The target is a DUF433 domain-containing protein from the Terrabacteria group.

Target sequence: MAISPTMDALIEQNSKLRGGRPLIAGTGTTVRTIVGLYKLGLVPEEIAVQLPHLSLAQIYAGLTYYHLHVDAVEADILADAEAQLMAQASQTNDAR

Starting nanobody, numbered sequentially along the chain: QLQLVESGGGLVQAGGSMRLSCAASGFIGNYFVGWHRQAPGKQRELVAKIWIEFTVYDDSVKGRFTISRDNTKNTVYLQMNSLKVEDTAVYYCAAGPAGRGSRPKYWGQGTQVTVSS

Folding the sequences together gives this model.
């Protein structure tokens, strides 16, 4: 078989798509999305219910990727939160 | 010290709607915010949580309640539709750092929601 069902086959990165964020291959779902639900306390089976377009294998692949790249994924999540906060501050206080 | 102040509770007929607000005194940034409720004689239970764009709901409220966050007002809302008598409880806003096993660090004083038949 030309393509193996390895972990590499389940995760896709393209620097020209979604800023190079890791995606579940063949979907628009980022590893970041799976990690967000996981950190809110959902177990993989509950994440699968909330993201019904993903298989349990794809969810575990995303979580495995996260645990292999914790610092990068965590930094990406926190950078978005900081960017939202900077935009919010501009909207509320920049008039002065 | 982050302070959380709930508002919007009151009396409502079954089938009605109500929106609760949780205003934070400071920047809630990286924290999750959740709504919990406690009915008389029962343990406090999670209703909904929001962190950044991620949300989780208790099964008993899915499809009826919506949690949302307005970062420009530093406020989290709980929109409650199709209210049932069983939803009667004191509703508490809570906040804490995200992560598995994390517990709320800050709690509001609570707001009473009473659903009459």
């Amino acid at each position: 078989m030309a393509i193996s069902p390895t972990m590499d086959a389940l995760i896709e990165q393209n620097s020209k798509l979604r800023g190079g964020r890791p995606l579940i291959a063949g979907t628009g779902t980022t590893v970041r999305t799976i990690v967000g639900l996981y950190k809110l306390g959902l177990v993989p089976e509950e994440i699968a219910v909330q993201l019904p377009h993903l298989s349990l294998a794809q969810i575990y692949a995303g979580l495995t990727y996260y645990h292999l790249h914790v610092d990068a994924v965590e930094a990406d999540i926190l950078a978005d939160a900081e960017a939202q906060l900077m935009a919010q501050a501009s909207q509320t206080n920049d008039a002065r | 010290q982050l302070q959380l102040v709930e508002s919007g509770g009151g009396l409502v007929q079954a089938g009605g709607s109500m929106r609760l607000s949780c205003a934070a005194s400071g920047f809630i940034g990286n924290y999750f915010v959740g709504w919990h409720r406690q009915a008389p004689g029962k343990q406090r239970e999670l209703v909904a949580k929001i962190w950044i764009e991620f949300t989780v709901y208790d099964d008993s409220v899915k499809g009826r309640f919506t949690i949302s966050r307005d970062n420009t007002k530093n406020t989290v809302y709980l929109q409650m539709n199709s209210l049932k008598v069983e939803d009667t409880a004191v509703y508490y806003c809570a906040a804490g750092p995200a992560g598995r096993g994390s517990r709320p660090k800050y709690w509001g004083q609570g707001t009473q929601v009473t659903v009459s038949s």

All structures and binding outcomes here are computed, not measured.

## Trial 1: W51->V/R100->D

After W51->V/R100->D, the binder is predicted to hold the target far more loosely than the starting design, our initial template. In the template, W51 in CDR2 rests against target G36, K39, L40 and I77, while R100 in CDR3 hydrogen-bonds to the target backbone at Y38 and L42. Valine offers much less surface and aspartate cannot donate those bonds. Either could matter, but the variant cannot be placed reliably.

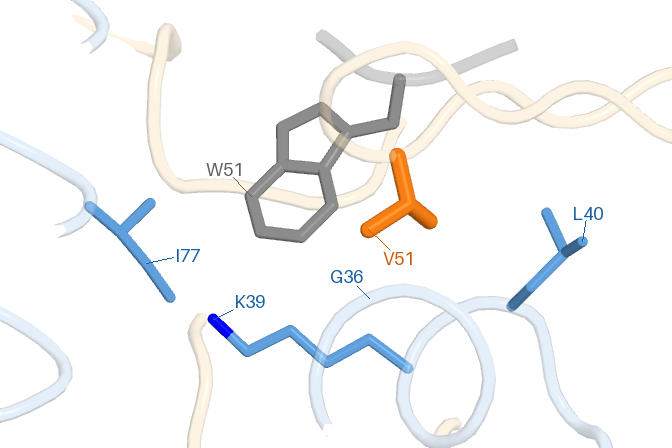
W51->V near target G36, K39, L40 and I77, with the old side chain gray, the new one orange and target residues blue. Each close-up shows one of several predicted models, with close polar atoms joined by dashes; the description keeps to bonds found in a majority of the models.

## Trial 2: I52->T/R100->F

I52->T/R100->F is expected to be detrimental to binding. T52 keeps isoleucine's contact with target A81 and adds I77. F100 still leans on target Y38, but gives up arginine's hydrogen bonds and its contact with G41. Binder T55 also loses a backbone hydrogen bond to target Q50.

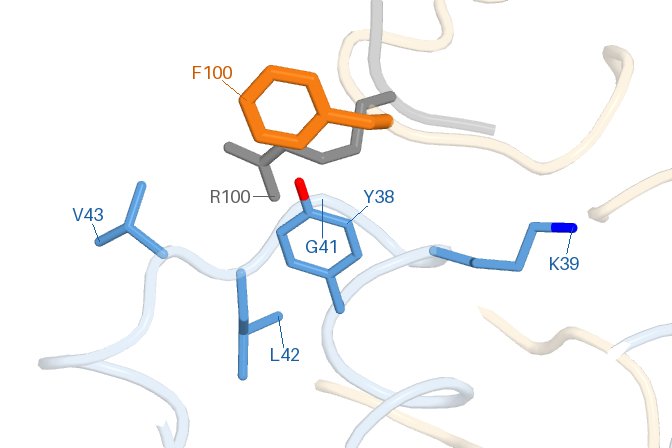
R100->F beside target Y38, G41 and L42.

## Trial 3: G29->D/F54->M

Predicted binding after G29->D/F54->M is weaker. The template's G29 only grazes target L85, whereas F54 lies against helical target residues R32, T33 and G36. Flexible methionine may cover that patch less well than a flat ring, though there is no dependable structure of the variant to check.

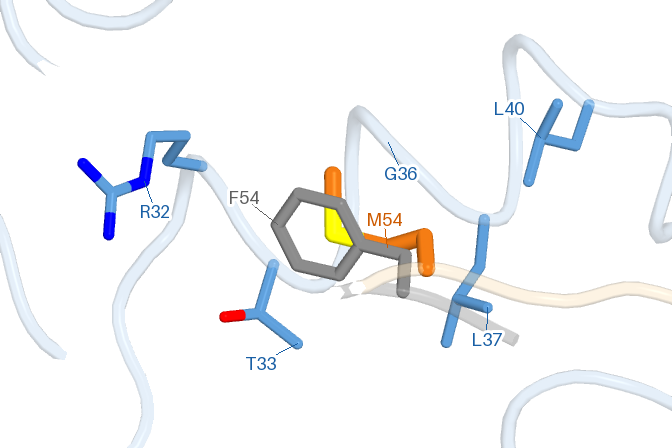
F54->M beside target R32, T33 and G36.

## Trial 4: G29->L/R100->P

G29->L/R100->P comes out favorable in the prediction and becomes the template. Position 29, in CDR1, now brushes target A81 and E82 instead of L85. P100 keeps the contact with target Y38 without arginine's hydrogen bonds. Binder V56 trades target L40 for Q50, while binder N30 and T55 let go of target L78 and Q50, respectively. These contacts do not explain the gain; replacing a glycine and adding a proline may stiffen the loops.

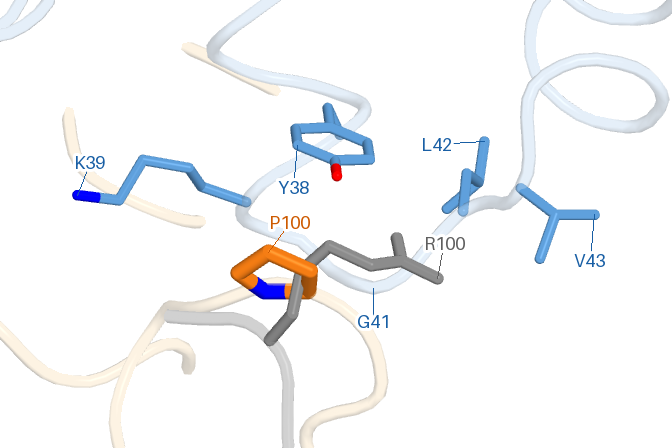
R100->P beside target Y38, G41 and L42.

## Trial 5: F54->S/A98->Q

Per the model, F54->S/A98->Q probably lowers affinity sharply. F54 covers target R32, T33, G36 and I77, but the small serine reaches only G36 and L40. Q98 hydrogen-bonds to target K39, which alanine hardly reached, and binder G101 gains a backbone bond to target G41. The new bonds apparently cannot make up for the missing ring.

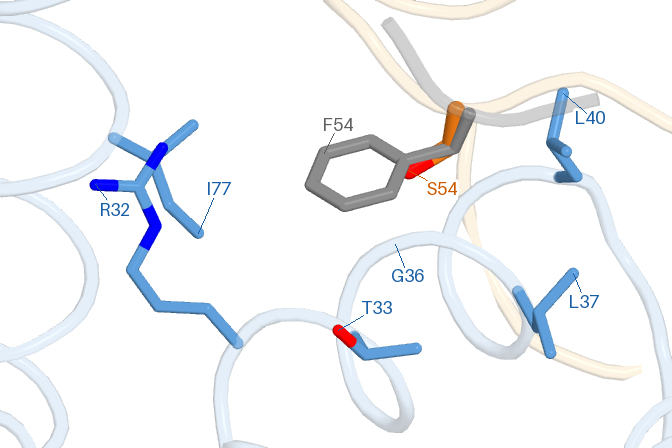
F54->S among target R32, T33, G36, L40 and I77.

## Trial 6: L29->Y/P100->R

With L29->Y/P100->R, the modelled grip on the target is looser than the template's. Y29 settles on target A81, which leucine only brushed. R100 adds hydrogen bonds to the target backbone at Y38, G41 and L42, where proline simply rested on Y38. The added contacts leave the decline unexplained.

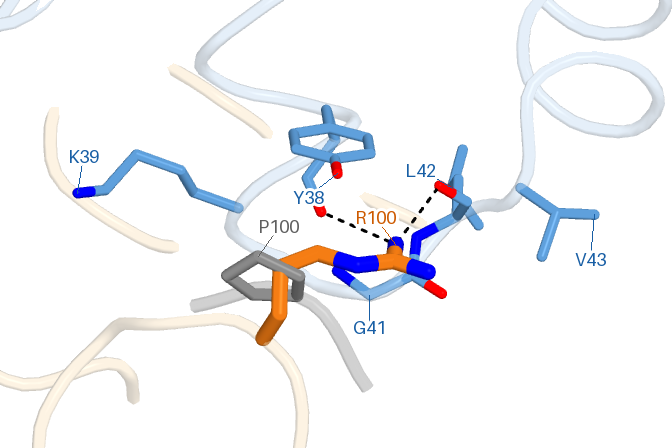
P100->R beside target Y38, G41 and L42.

## Trial 7: W51->Y/F54->W

W51->Y/F54->W is predicted to benefit binding, and both substitutions enter the template. Y51 retains tryptophan's contacts with target G36, K39, L40 and I77 and adds a hydrogen bond to K39. W54 covers the same target patch as phenylalanine and extends to L37. Binder N30 and A98 also settle against target L78 and K39, respectively.

Target G36 has no side chain, so it plausibly leaves room for broad rings to lie close to the helix. Either substitution, or both, could supply the gain.

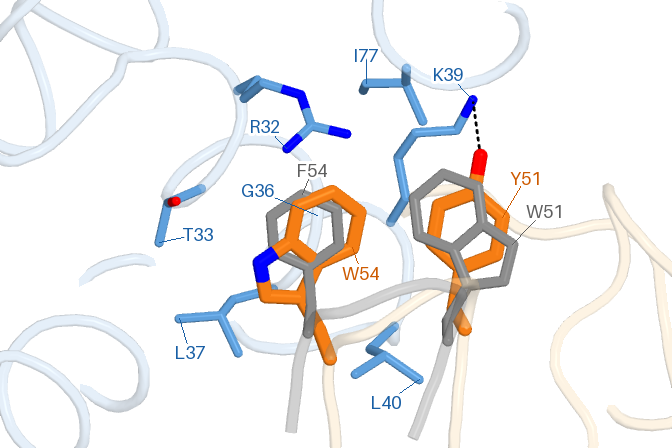
W51->Y/F54->W around target R32, G36, L37, K39 and I77.

## Trial 8: N30->V/P100->L

Computed binding after N30->V/P100->L is weaker. V30 scarcely reaches target L78, which asparagine lay against, while L100 meets target Y38 as proline did. Binder Y51 and W54 both lose target I77, and Y51 loses its hydrogen bond, suggesting that changes in the other loops can unsettle CDR2.

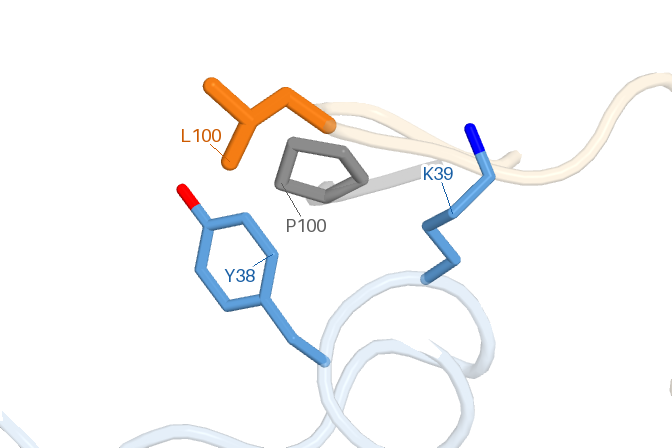
P100->L beside target Y38 and K39.

## Trial 9: W54->S/A98->Q

For W54->S/A98->Q, the prediction is strongly unfavorable. In the template, W54 spans target R32, T33, G36, L37 and I77, and A98 touches target K39. The variant has no trustworthy bound arrangement, but it echoes trial 5. Losing the ring is a plausible cause, although glutamine accompanies serine both times.

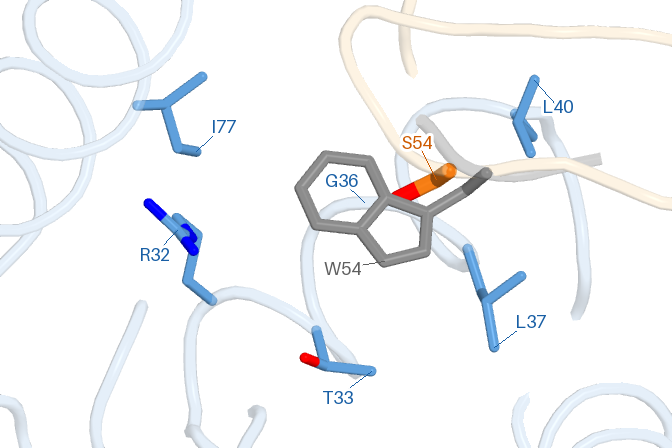
W54->S near target R32, T33, G36, L37 and I77.

## Trial 10: W54->E/G99->S

The model suggests that W54->E/G99->S lowers affinity. E54 keeps target T33, G36 and L37 but loses R32 and I77, forming no salt bridge with that arginine despite its opposite charge. S99 preserves glycine's backbone hydrogen bond with target K39, while binder Y51 loses its own bond to that residue. Reduced coverage of the helix may contribute.

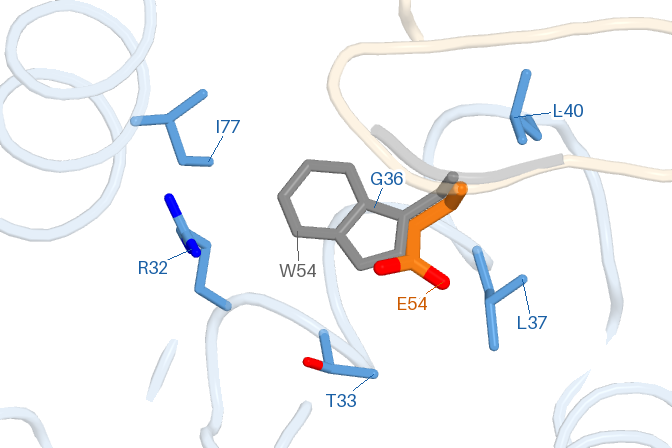
W54->E among target R32, T33, G36, L37 and I77.

## Trial 11: L29->Y/P100->Y

After L29->Y/P100->Y, the binder is expected to hold on more loosely than the template. Y29 contacts target A81 and E82, as leucine does in this template, and Y100 adds target G41 to proline's contact with Y38. However, binder Y51 loses its hydrogen bond and W54 loses target I77. The bulkier rings may nudge CDR2 out of place.

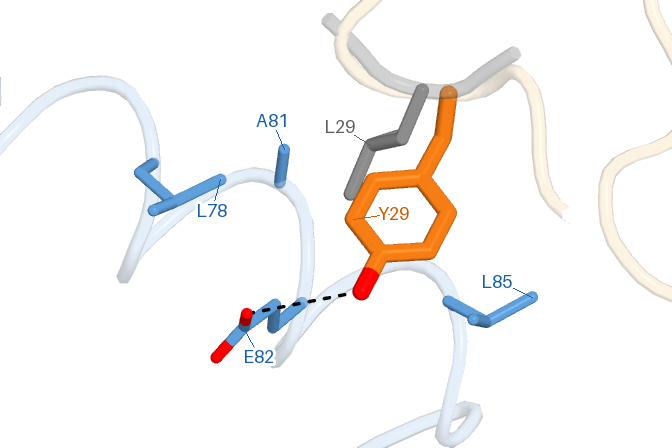
L29->Y beside target A81 and E82.

## Trial 12: L29->N/I52->L

L29->N/I52->L is likely to hurt binding, according to the prediction. Polar N29 leaves target A81 and E82 and only skims L85. L52 keeps target A81 but loses isoleucine's contact with I77. Binder N30 and Y51 also lose target L78 and I77, respectively, so thinner packing along this largely hydrophobic helix face may be the cost.

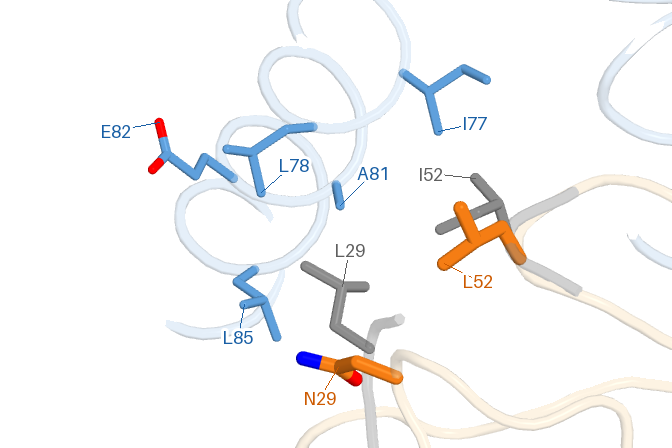
L29->N/I52->L along target I77, A81, E82 and L85.

## Trial 13: W54->L/P100->V

Modelled binding after W54->L/P100->V is much weaker. Of tryptophan's target patch, L54 retains only G36 and L37. V100 loses proline's contact with target Y38 and finds no lasting replacement. Hydrophobic character alone seems insufficient, and shape probably matters too.

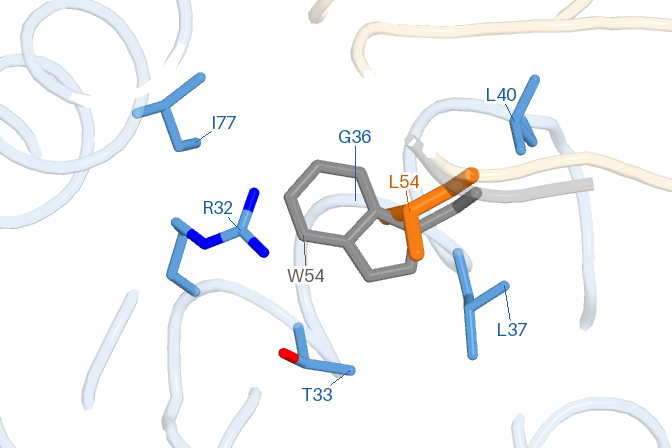
W54->L among target R32, T33, G36, L37 and I77.

## Trial 14: I52->T/S102->D

I52->T/S102->D is computed to be highly unfavorable. I52 sits against target I77 and A81, which threonine only grazes, and binder Y51 loses its hydrogen bond. Neither serine nor aspartate at binder position 102 makes a stable target contact. Lost hydrophobic packing could contribute, as could an indirect effect of the new charge.

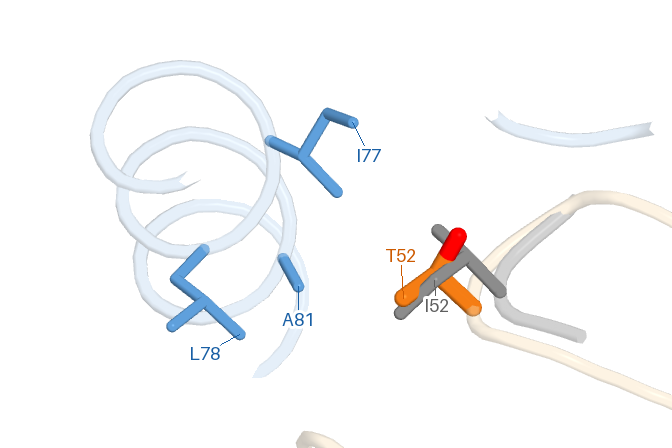
I52->T beside target I77, L78 and A81.

## Trial 15: Y51->E/A98->E

Per the model, Y51->E/A98->E probably causes a large drop in affinity. Both original residues touch target K39, and Y51 also covers target G36, L40 and I77. Glutamates might seem suited to a lysine, but burying charges against the surrounding nonpolar surface is likely costly. With no reliable placement of the variant, this remains an inference.

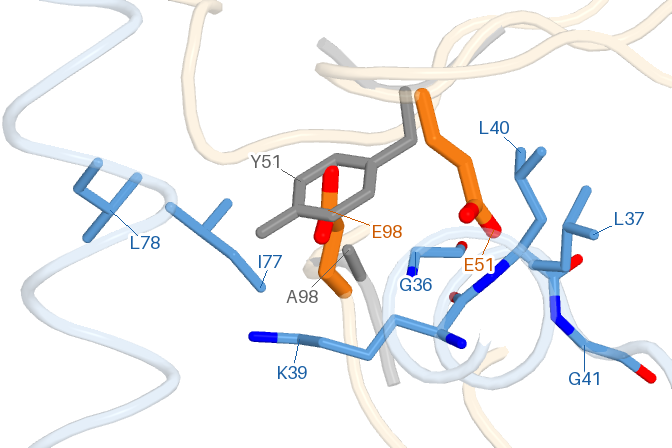
Y51->E/A98->E laid onto the earlier design's pose, near target G36, K39, L40 and I77.

## Trial 16: N30->F/K49->E

After N30->F/K49->E, the predicted hold on the target is far looser, and the binder docks differently. F30 extends asparagine's contact with target L78 to A79 and E82. In the template, K49 lies against target L40 and hydrogen-bonds to its backbone. E49 instead forms a salt bridge with target R18 and bonds to the backbone of G19. Reversing the charge may remove an anchor for the original orientation.

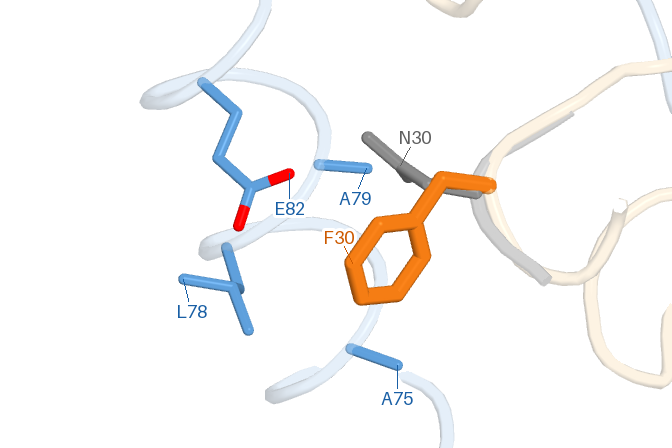
N30->F near target L78, A79 and E82, with the old binder laid onto the new pose.

## Trial 17: F27->Y/F32->V

F27->Y/F32->V is expected to help binding, and the pair joins the template. Binder V32 nestles against target L40, which the larger phenylalanine barely met. Y27 gives up phenylalanine's contact with target L85 and has no consistent partner. Binder L29 gains target L78 and V56 gains target L40, while I52 eases off target A81. A closer fit around target L40 may explain the gain, though neither substitution is tested alone.

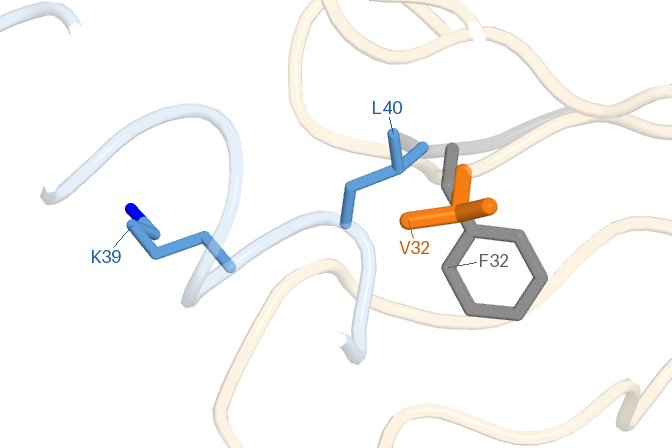
F32->V beside target K39 and L40.

## Trial 18: I52->Y/W54->F

Predicted binding after I52->Y/W54->F is much weaker. Y52 presses on target I77, L78 and A81, where isoleucine makes only light contact, but F54 loses tryptophan's reach to target L37. Binder Y51 loses both its hydrogen bond and target I77, and binder E53 comes close to the like-charged target D80. Since phenylalanine served at 54 in earlier templates, crowding by tyrosine may share the blame.

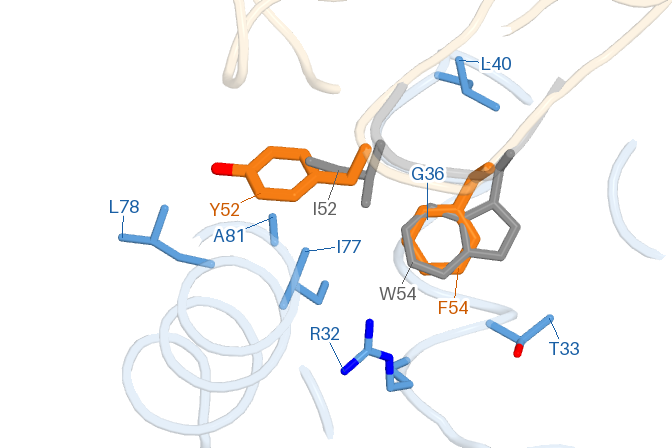
I52->Y/W54->F among target R32, G36, I77, L78 and A81.

## What this target wants

The best design overall comes from trial 17 and is predicted to bind far better than the start. It carries F27->Y/G29->L/F32->V/W51->Y/F54->W/R100->P.

Final sequence: QLQLVESGGGLVQAGGSMRLSCAASGYILNYVVGWHRQAPGKQRELVAKIYIEWTVYDDSVKGRFTISRDNTKNTVYLQMNSLKVEDTAVYYCAAGPAGPGSRPKYWGQGTQVTVSS

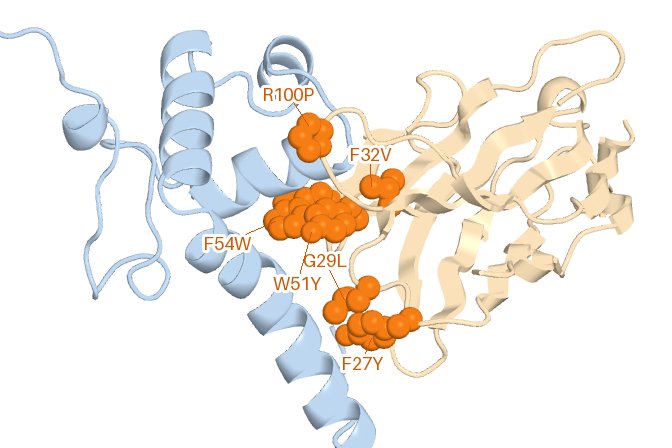
The final complex, with the target pale blue, the binder pale orange and side chains that differ from the start as orange spheres.

The predictions favor an aromatic core in CDR2: tryptophan at 54 across target R32, T33, G36, L37 and I77, and tyrosine at 51, which also hydrogen-bonds to target K39. Compact valines at binder positions 32 and 56 meet target L40, while leucine at 29 rests on target L78 and A81, and proline at 100 on target Y38.

Polar contacts frame that core. Binder K49 bonds to the backbone of target L40, E53 pairs with target R32, and G99 shares a backbone hydrogen bond with target K39.

The predictions disfavor variants with nonaromatic residues at 51 or 54, glutamate at 49, or a replacement for isoleucine at 52. Extra hydrogen bonds from CDR3 do not guarantee a gain. Because substitutions always come in pairs, these preferences are inferred, but the recurring lesson is to keep both CDR2 rings seated against the target.